Mutational analysis of a minibinder against 5-formyltetrahydrofolate cyclo-ligase

The target is 5-formyltetrahydrofolate cyclo-ligase from Chitinophagaceae.

Target sequence: MTKTDLRKIYREKRLTLTDSERSKLDDLVLIRFQEWSLPGFPESILAFWSLAESHEPSSFLLTDFMQFRIPGLSLAYPKTYPEESRMEAIGVDDDTRFVKGPYGIGEPKSGPVWDPLQIDLVLVPLLTFDQHGHRLGYGKGYYDRFLERCRPDCFRLGISYFPPVDVIPGINEFDVPLNACITPETVYEF

Starting minibinder sequence: NAELLMILLMQKLVLKRLHREIMAKIDAAGDGATEFELETHQEIKDTIQEVNDVAQQVREGTITRGGVLKAAEGINAKIDVAKVKVAQ

All structures and binding effects described here are computed rather than measured, and they may be mistaken.

Round 1 tests L9A, which is predicted to reduce binding sharply. Leu9, in the binder's first helix, rests against target Phe65 and Phe68, whereas the alanine variant has no reliable placement on the target. Leucine suits aromatic neighbours because it covers their rings with nonpolar surface, and a lone methyl group probably cannot reach far enough to do so. The starting sequence remains the working design.

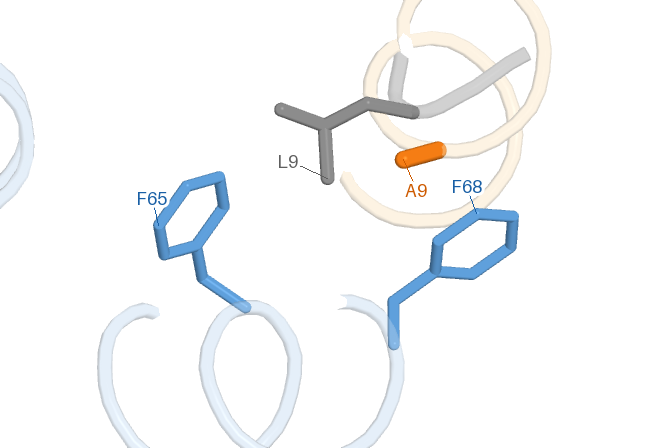
L9A beside target Phe65 and Phe68, with the old side chain in gray, the new one in orange and target residues in blue. Only one of the repeated predictions is pictured each time, with dashes for its possible hydrogen bonds; the description keeps to bonds found in a majority of the models.

Round 2 evaluates H19K, and the result is a far looser predicted binder than the working design. His19, in binder helix 1, lies against target Asp94 and hydrogen-bonds to its backbone. Lysine might seem a natural partner for an aspartate, but the modelled complex becomes uncertain. The fit of the ring and its backbone bond may matter more here than a positive charge, and His19 is kept.

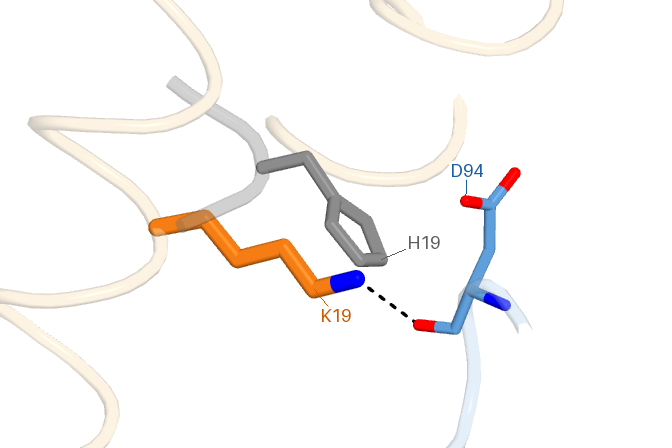
H19K shown with target Asp94.

In the D27W variant of round 3, the computed association with the target is much weaker than in the working design. Binder Asp27, late in helix 1, contacts target Arg97 and Phe98, forming a salt bridge with the former and a hydrogen bond to the backbone of the latter. Tryptophan removes the charge and adds a bulky ring, and either change could explain why no dependable binding mode emerges. The mutation is discarded.

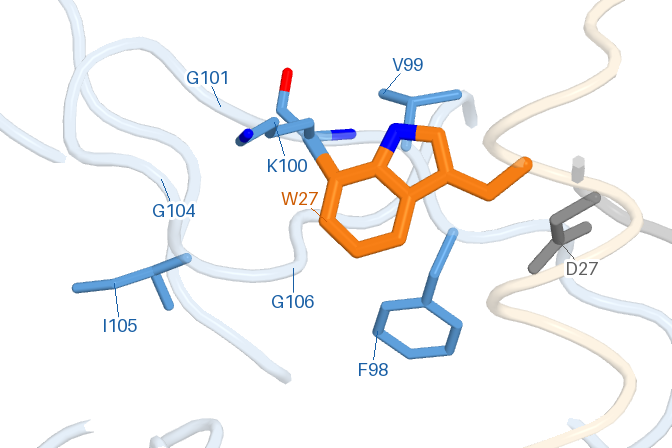
D27W shown with target Phe98, Val99, Lys100 and nearby residues.

The I26V variant of round 4 is expected to lose much of its affinity for the target. Ile26, in binder helix 1, leans on target Arg97 and hydrogen-bonds to it through the binder backbone. Valine could in principle keep that bond, yet the variant cannot be placed with confidence. This suggests that the extra carbon of isoleucine matters for packing, against Arg97 or within the binder. Ile26 stays.

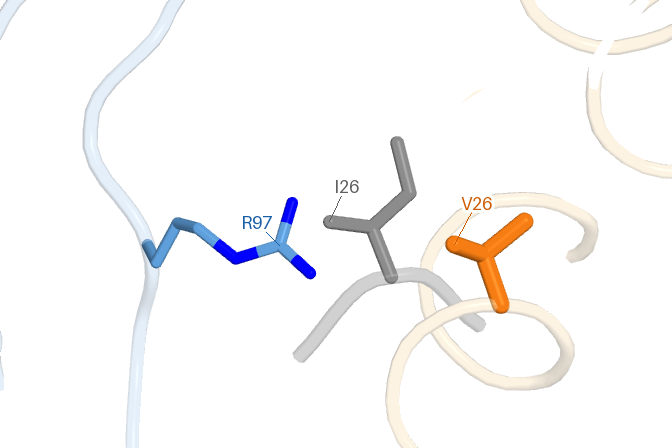
I26V shown with target Arg97.

Adding K16R to the binder in round 5 should, by prediction, make binding far weaker. Lys16, in the middle of binder helix 1, lies against target Asp64 and forms a salt bridge with target Asp94. Arginine keeps the charge but leaves the bound arrangement in doubt. Its broad, flat guanidinium group may fit poorly where the slimmer lysine sits between the two aspartates. Lys16 is retained.

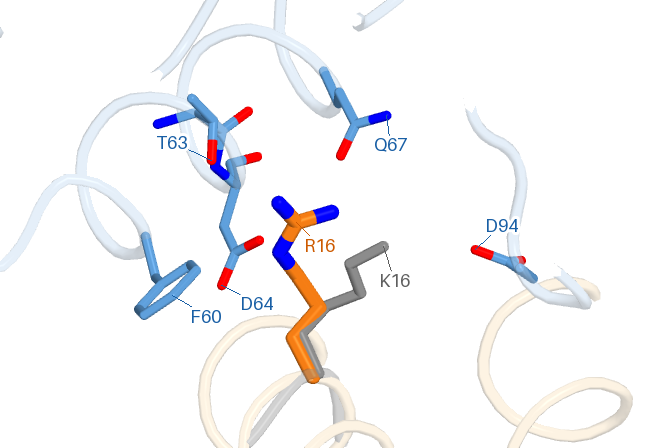
K16R laid onto the earlier design's pose, with target Phe60, Thr63, Asp64, Gln67 and Asp94.

Round 6 concerns E37Q, and the predicted verdict is a greatly improved binder. Position 37 lies in binder helix 2, and neither glutamate nor glutamine makes a lasting contact with the target, so the contacts do not explain the gain. Removing a negative charge might ease the approach to the target's aspartates or affect the binder's own fold, but both ideas are conjecture. E37Q enters the working design.

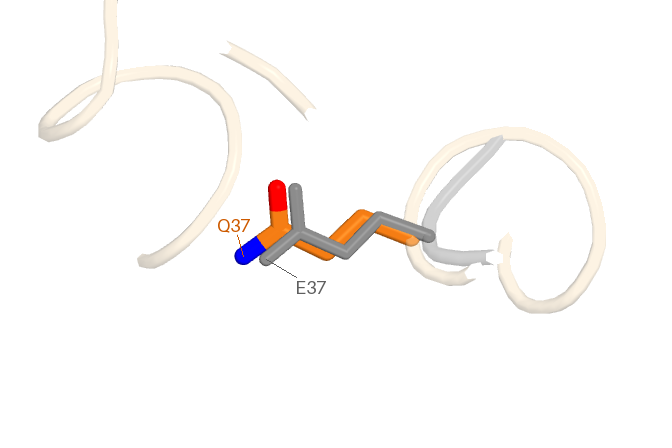
E37Q, with no target residue close enough to be drawn.

In this updated binder, L9K (round 7) greatly reduces predicted binding. The contacts of binder Leu9 with target Phe65 and Phe68 again give way to an unresolved complex. Lysine has the length that alanine lacks, but it brings a charge to a nonpolar patch. Taken together, the two substitutions suggest that this position needs both bulk and hydrophobicity, and leucine stays.

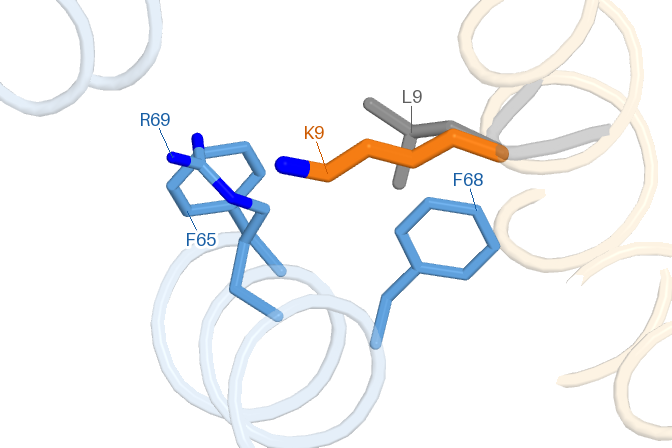
L9K laid onto the earlier design's pose, with target Phe65, Phe68 and Arg69.

The mutation under evaluation in round 8 is M23Q, and the variant is modelled as a much looser binder than the working design. Met23, in binder helix 1, only grazes the target loop from Asp94 to Arg97, yet the glutamine variant finds no convincing position on the target. Such light contacts do not readily account for so large a loss. Methionine may supply nonpolar packing that a polar amide cannot, and it is kept.

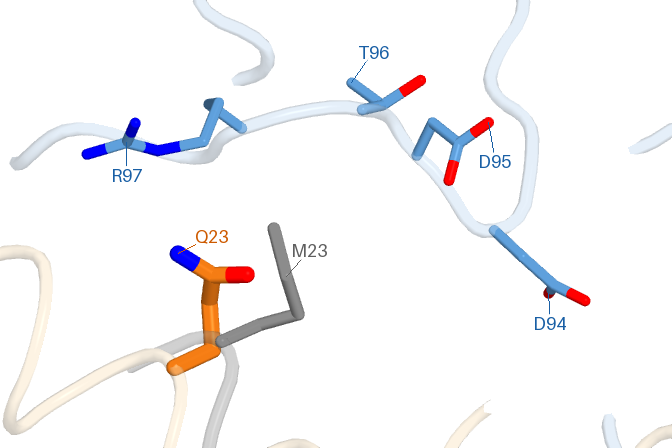
M23Q shown with target Asp94, Asp95, Thr96 and Arg97.

In the R20L variant of round 9, the predicted hold on the target is far weaker than in the working design. Arg20, in binder helix 1, both sits against target Phe60 and forms a salt bridge with target Asp64. Leucine could offer nonpolar surface to the ring, but it is shorter and cannot pair with the acid, which probably explains why the complex is no longer well defined. Arg20 remains.

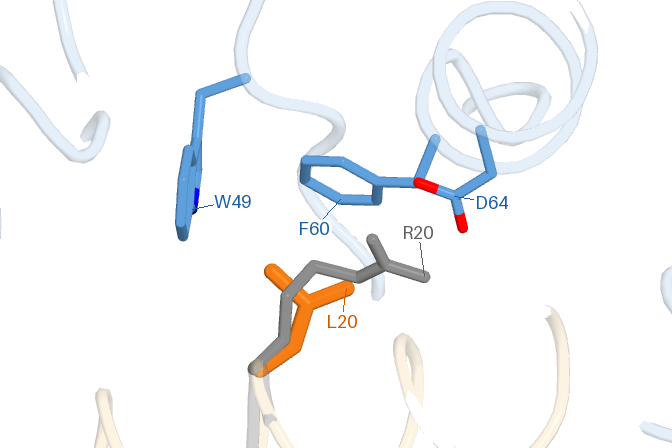
R20L laid onto the earlier design's pose, with target Trp49, Phe60 and Asp64.

The M6Q variant of round 10 is predicted to gain considerable affinity for the target. Near the start of binder helix 1, Met6 only brushes target Gln34, and Gln6 does the same. A polar side chain may be better suited to the rim of the interface, although no new contact accounts for the improvement. M6Q joins E37Q in the working design.

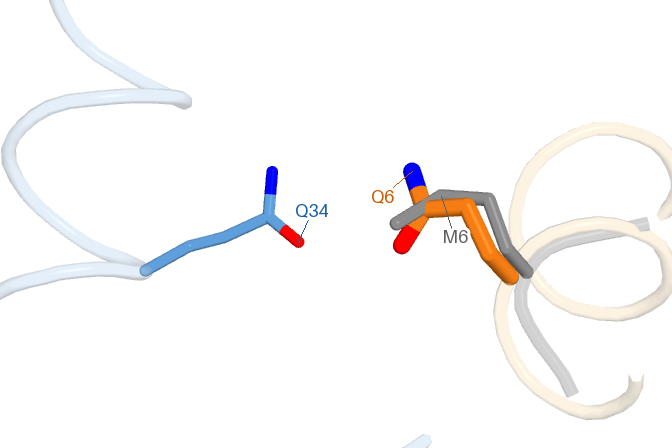
M6Q shown with target Gln34.

Introducing G30W in round 11 is expected to make binding much weaker. Gly30 sits in the loop after binder helix 1, where its backbone hydrogen-bonds to target Arg97. With tryptophan there, the binder has no trustworthy docked position. Glycine permits backbone angles and close approaches that larger residues disfavor, so tryptophan plausibly distorts the loop or crowds Arg97. The mutation is dropped.

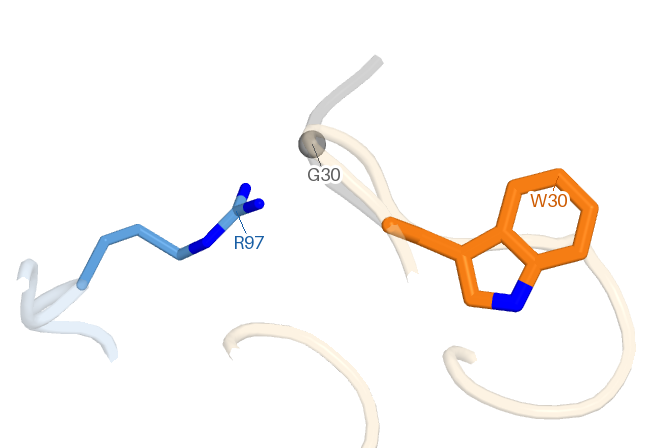
G30W laid onto the earlier design's pose, with target Arg97.

For K12Y, in round 12, the computed verdict is a much improved binder. Lys12, in binder helix 1, contacts target Phe68, while Tyr12 keeps that contact and also lies against target Asp64. The aromatic ring probably covers this face of the target helix more fully than a flexible lysine chain does. K12Y is carried forward with M6Q and E37Q.

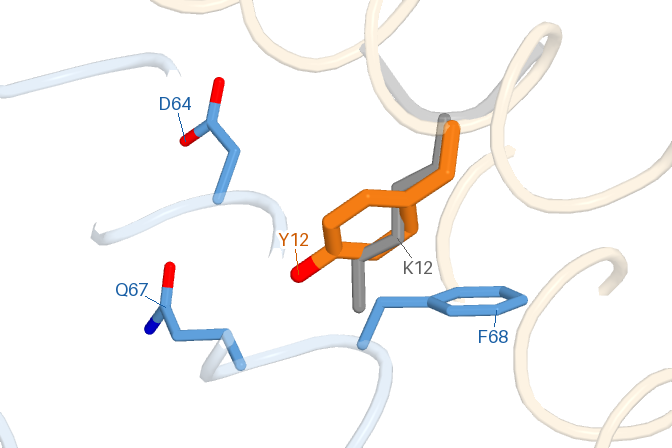
K12Y shown with target Asp64, Gln67 and Phe68.

In this binder, Q6R (round 13) does not appreciably alter predicted binding. Binder Gln6 has only a glancing contact with target Gln34, and Arg6 has no persistent target partner. That contact therefore seems dispensable, and the earlier gain at this position may owe more to replacing methionine with a polar residue than to glutamine in particular. The working design keeps Gln6.

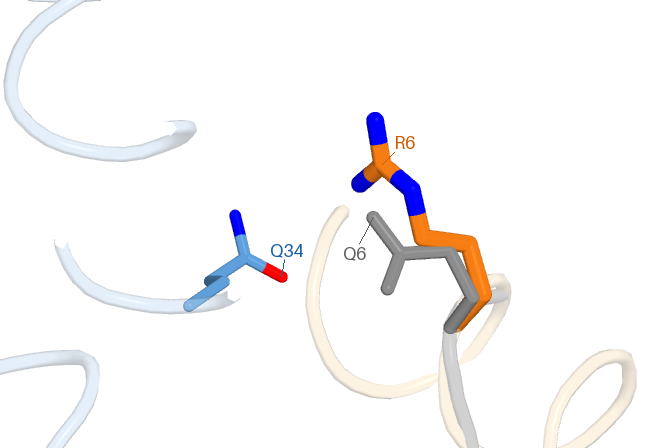
Q6R shown with target Gln34.

Round 14 evaluates H41R, and the variant is predicted to bind about as tightly as the working design. In that design, His41 of binder helix 2 hydrogen-bonds to the backbone of target Asp94. Arg41 merely skims target Asp95, and the salt bridge from binder Lys16 to Asp94 is also lost. These interactions may contribute little, or the added positive charge near an acidic loop may offset their loss. His41 is retained.

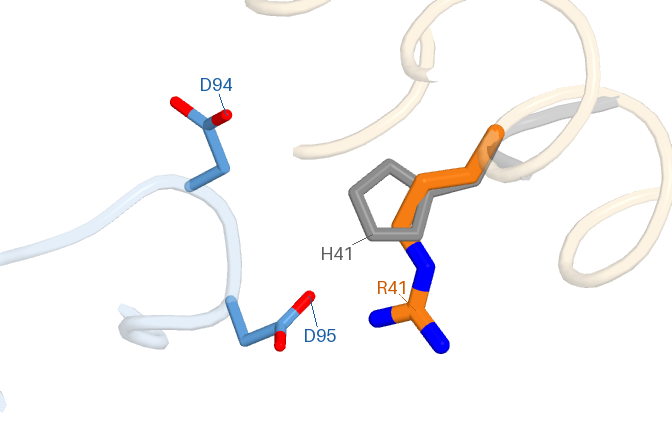
H41R shown with target Asp94 and Asp95.

In the Y12F variant of round 15, the modelled interaction is about as strong as in the working design. Binder Phe12 keeps the contacts of Tyr12 with target Asp64 and Phe68 and adds one with target Gln67, while binder His41 comes to rest against target Asp95. The added contacts bring no clear benefit. Because removing the hydroxyl has no evident cost, the ring is the likely source of the advantage over lysine. Tyr12 stays.

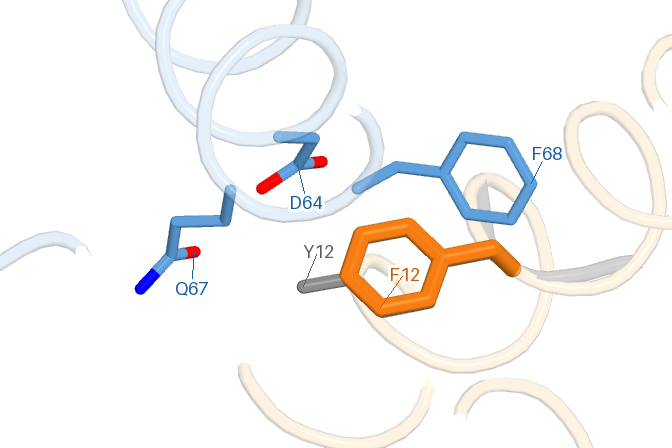
Y12F shown with target Asp64, Gln67 and Phe68.

The A55L variant of round 16 is expected to keep roughly the affinity of the working design. Ala55, in binder helix 2, touches target Phe68, as does Leu55. There is apparently room for a larger nonpolar side chain but little to gain from it, perhaps because binder Leu8, Leu9 and Tyr12 already cover much of that ring. The mutation is not adopted.

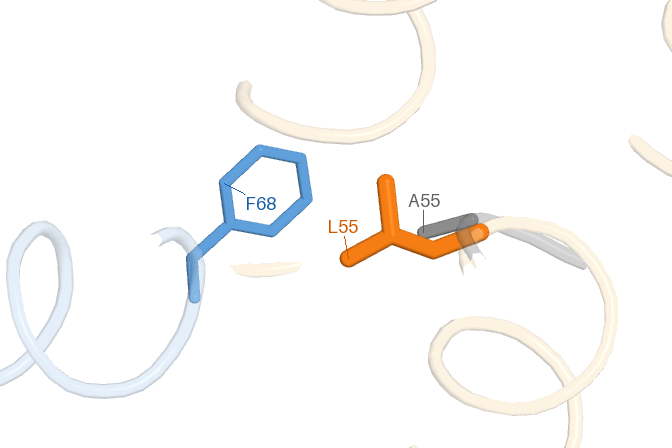
A55L shown with target Phe68.

Adding V81E in round 17 should leave predicted binding essentially no different. Position 81 is in binder helix 3, where neither valine nor glutamate keeps contact with the target. The tolerance of an added negative charge here suggests that net charge alone does not explain the gain from E37Q. Val81 is kept.

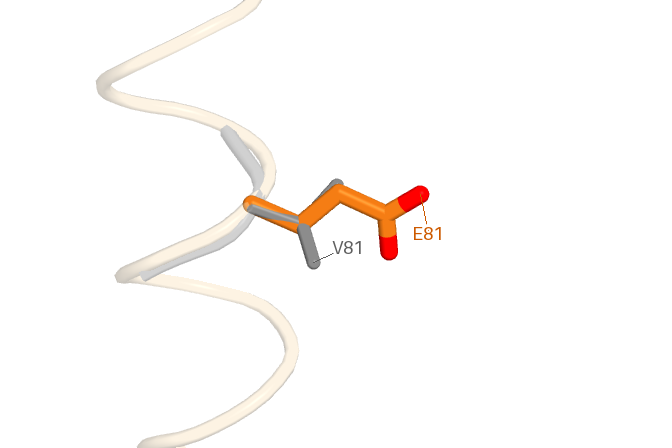
V81E, with no target residue near enough to be shown.

Round 18 concerns D27E, and the predicted verdict is a roughly equivalent binder. Binder Glu27 preserves the packing and salt bridge with target Arg97. It gives up the contacts of Asp27 with target Phe98, and instead reaches target Val99 and forms a salt bridge with target Lys109. Elsewhere, binder Met23 settles against target Asp95 and Arg97, while binder Lys16 loses its salt bridge to Asp94 and binder Ile26 its packing against Arg97. The gains and losses appear to cancel. Set beside D27W, this suggests that an acid able to pair with Arg97 matters more than its exact length. Asp27 is retained.

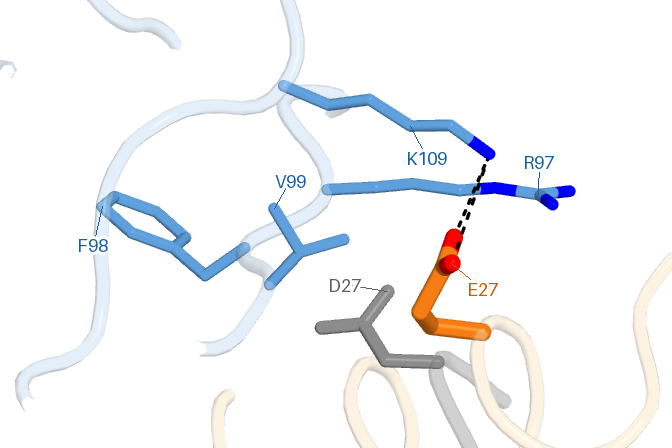
D27E shown with target Arg97, Phe98, Val99 and Lys109.

The best design overall carries M6Q, K12Y and E37Q. It is predicted to bind far better than the starting design, and its interface is modelled with confidence.

Final sequence: NAELLQILLMQYLVLKRLHREIMAKIDAAGDGATEFQLETHQEIKDTIQEVNDVAQQVREGTITRGGVLKAAEGINAKIDVAKVKVAQ

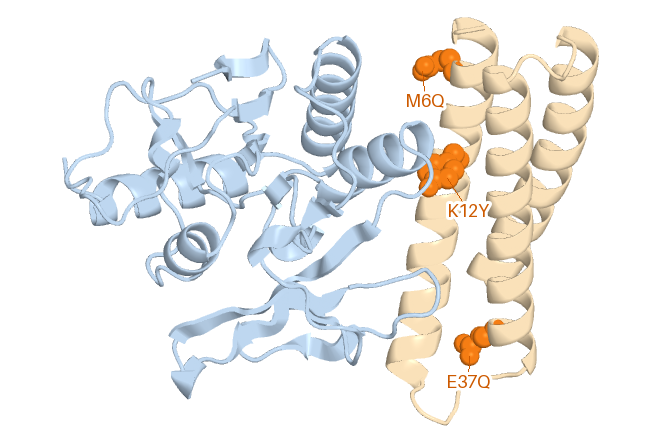
The whole final complex, with the target in pale blue, the binder in pale orange and the side chains that differ from the start as orange spheres.

The predictions favor a binder whose first helix spans two kinds of target surface. The first is the helical patch formed by target Phe60, Asp64, Phe65, Gln67 and Phe68. Here the preferred binder residues are a sizeable hydrophobic side chain such as Leu9 and an aromatic ring at position 12, either tyrosine or phenylalanine. Binder Arg20 engages both Phe60 and Asp64, while binder Lys16 contacts Asp64, hydrogen-bonds to Gln67 and reaches across to target Asp94. Binder Leu8, Leu13 and Arg59 also contact this patch but are untested, and position 55 accepts alanine or leucine.

The second surface runs from target Asp94 to Phe98. There the predictions favor binder His19 against Asp94, the nonpolar Met23 and Ile26, an acid at position 27 to pair with Arg97, and glycine at position 30. From helix 2, binder Lys45 pairs with target Asp95, and binder His41 makes a backbone hydrogen bond that appears replaceable. Outside the main contacts, the models prefer a polar residue to methionine at binder position 6 and glutamine to glutamate at position 37, for reasons that remain uncertain.

The changes to avoid in the binder, according to the predictions, are shrinking or charging Leu9, making Met23 polar, exchanging Arg20 for a shorter nonpolar residue, and placing tryptophan at position 27 or 30. Even the mild-looking K16R, H19K and I26V carry large predicted losses, so at these positions the target appears to favor a particular side-chain shape as well as a general chemical class.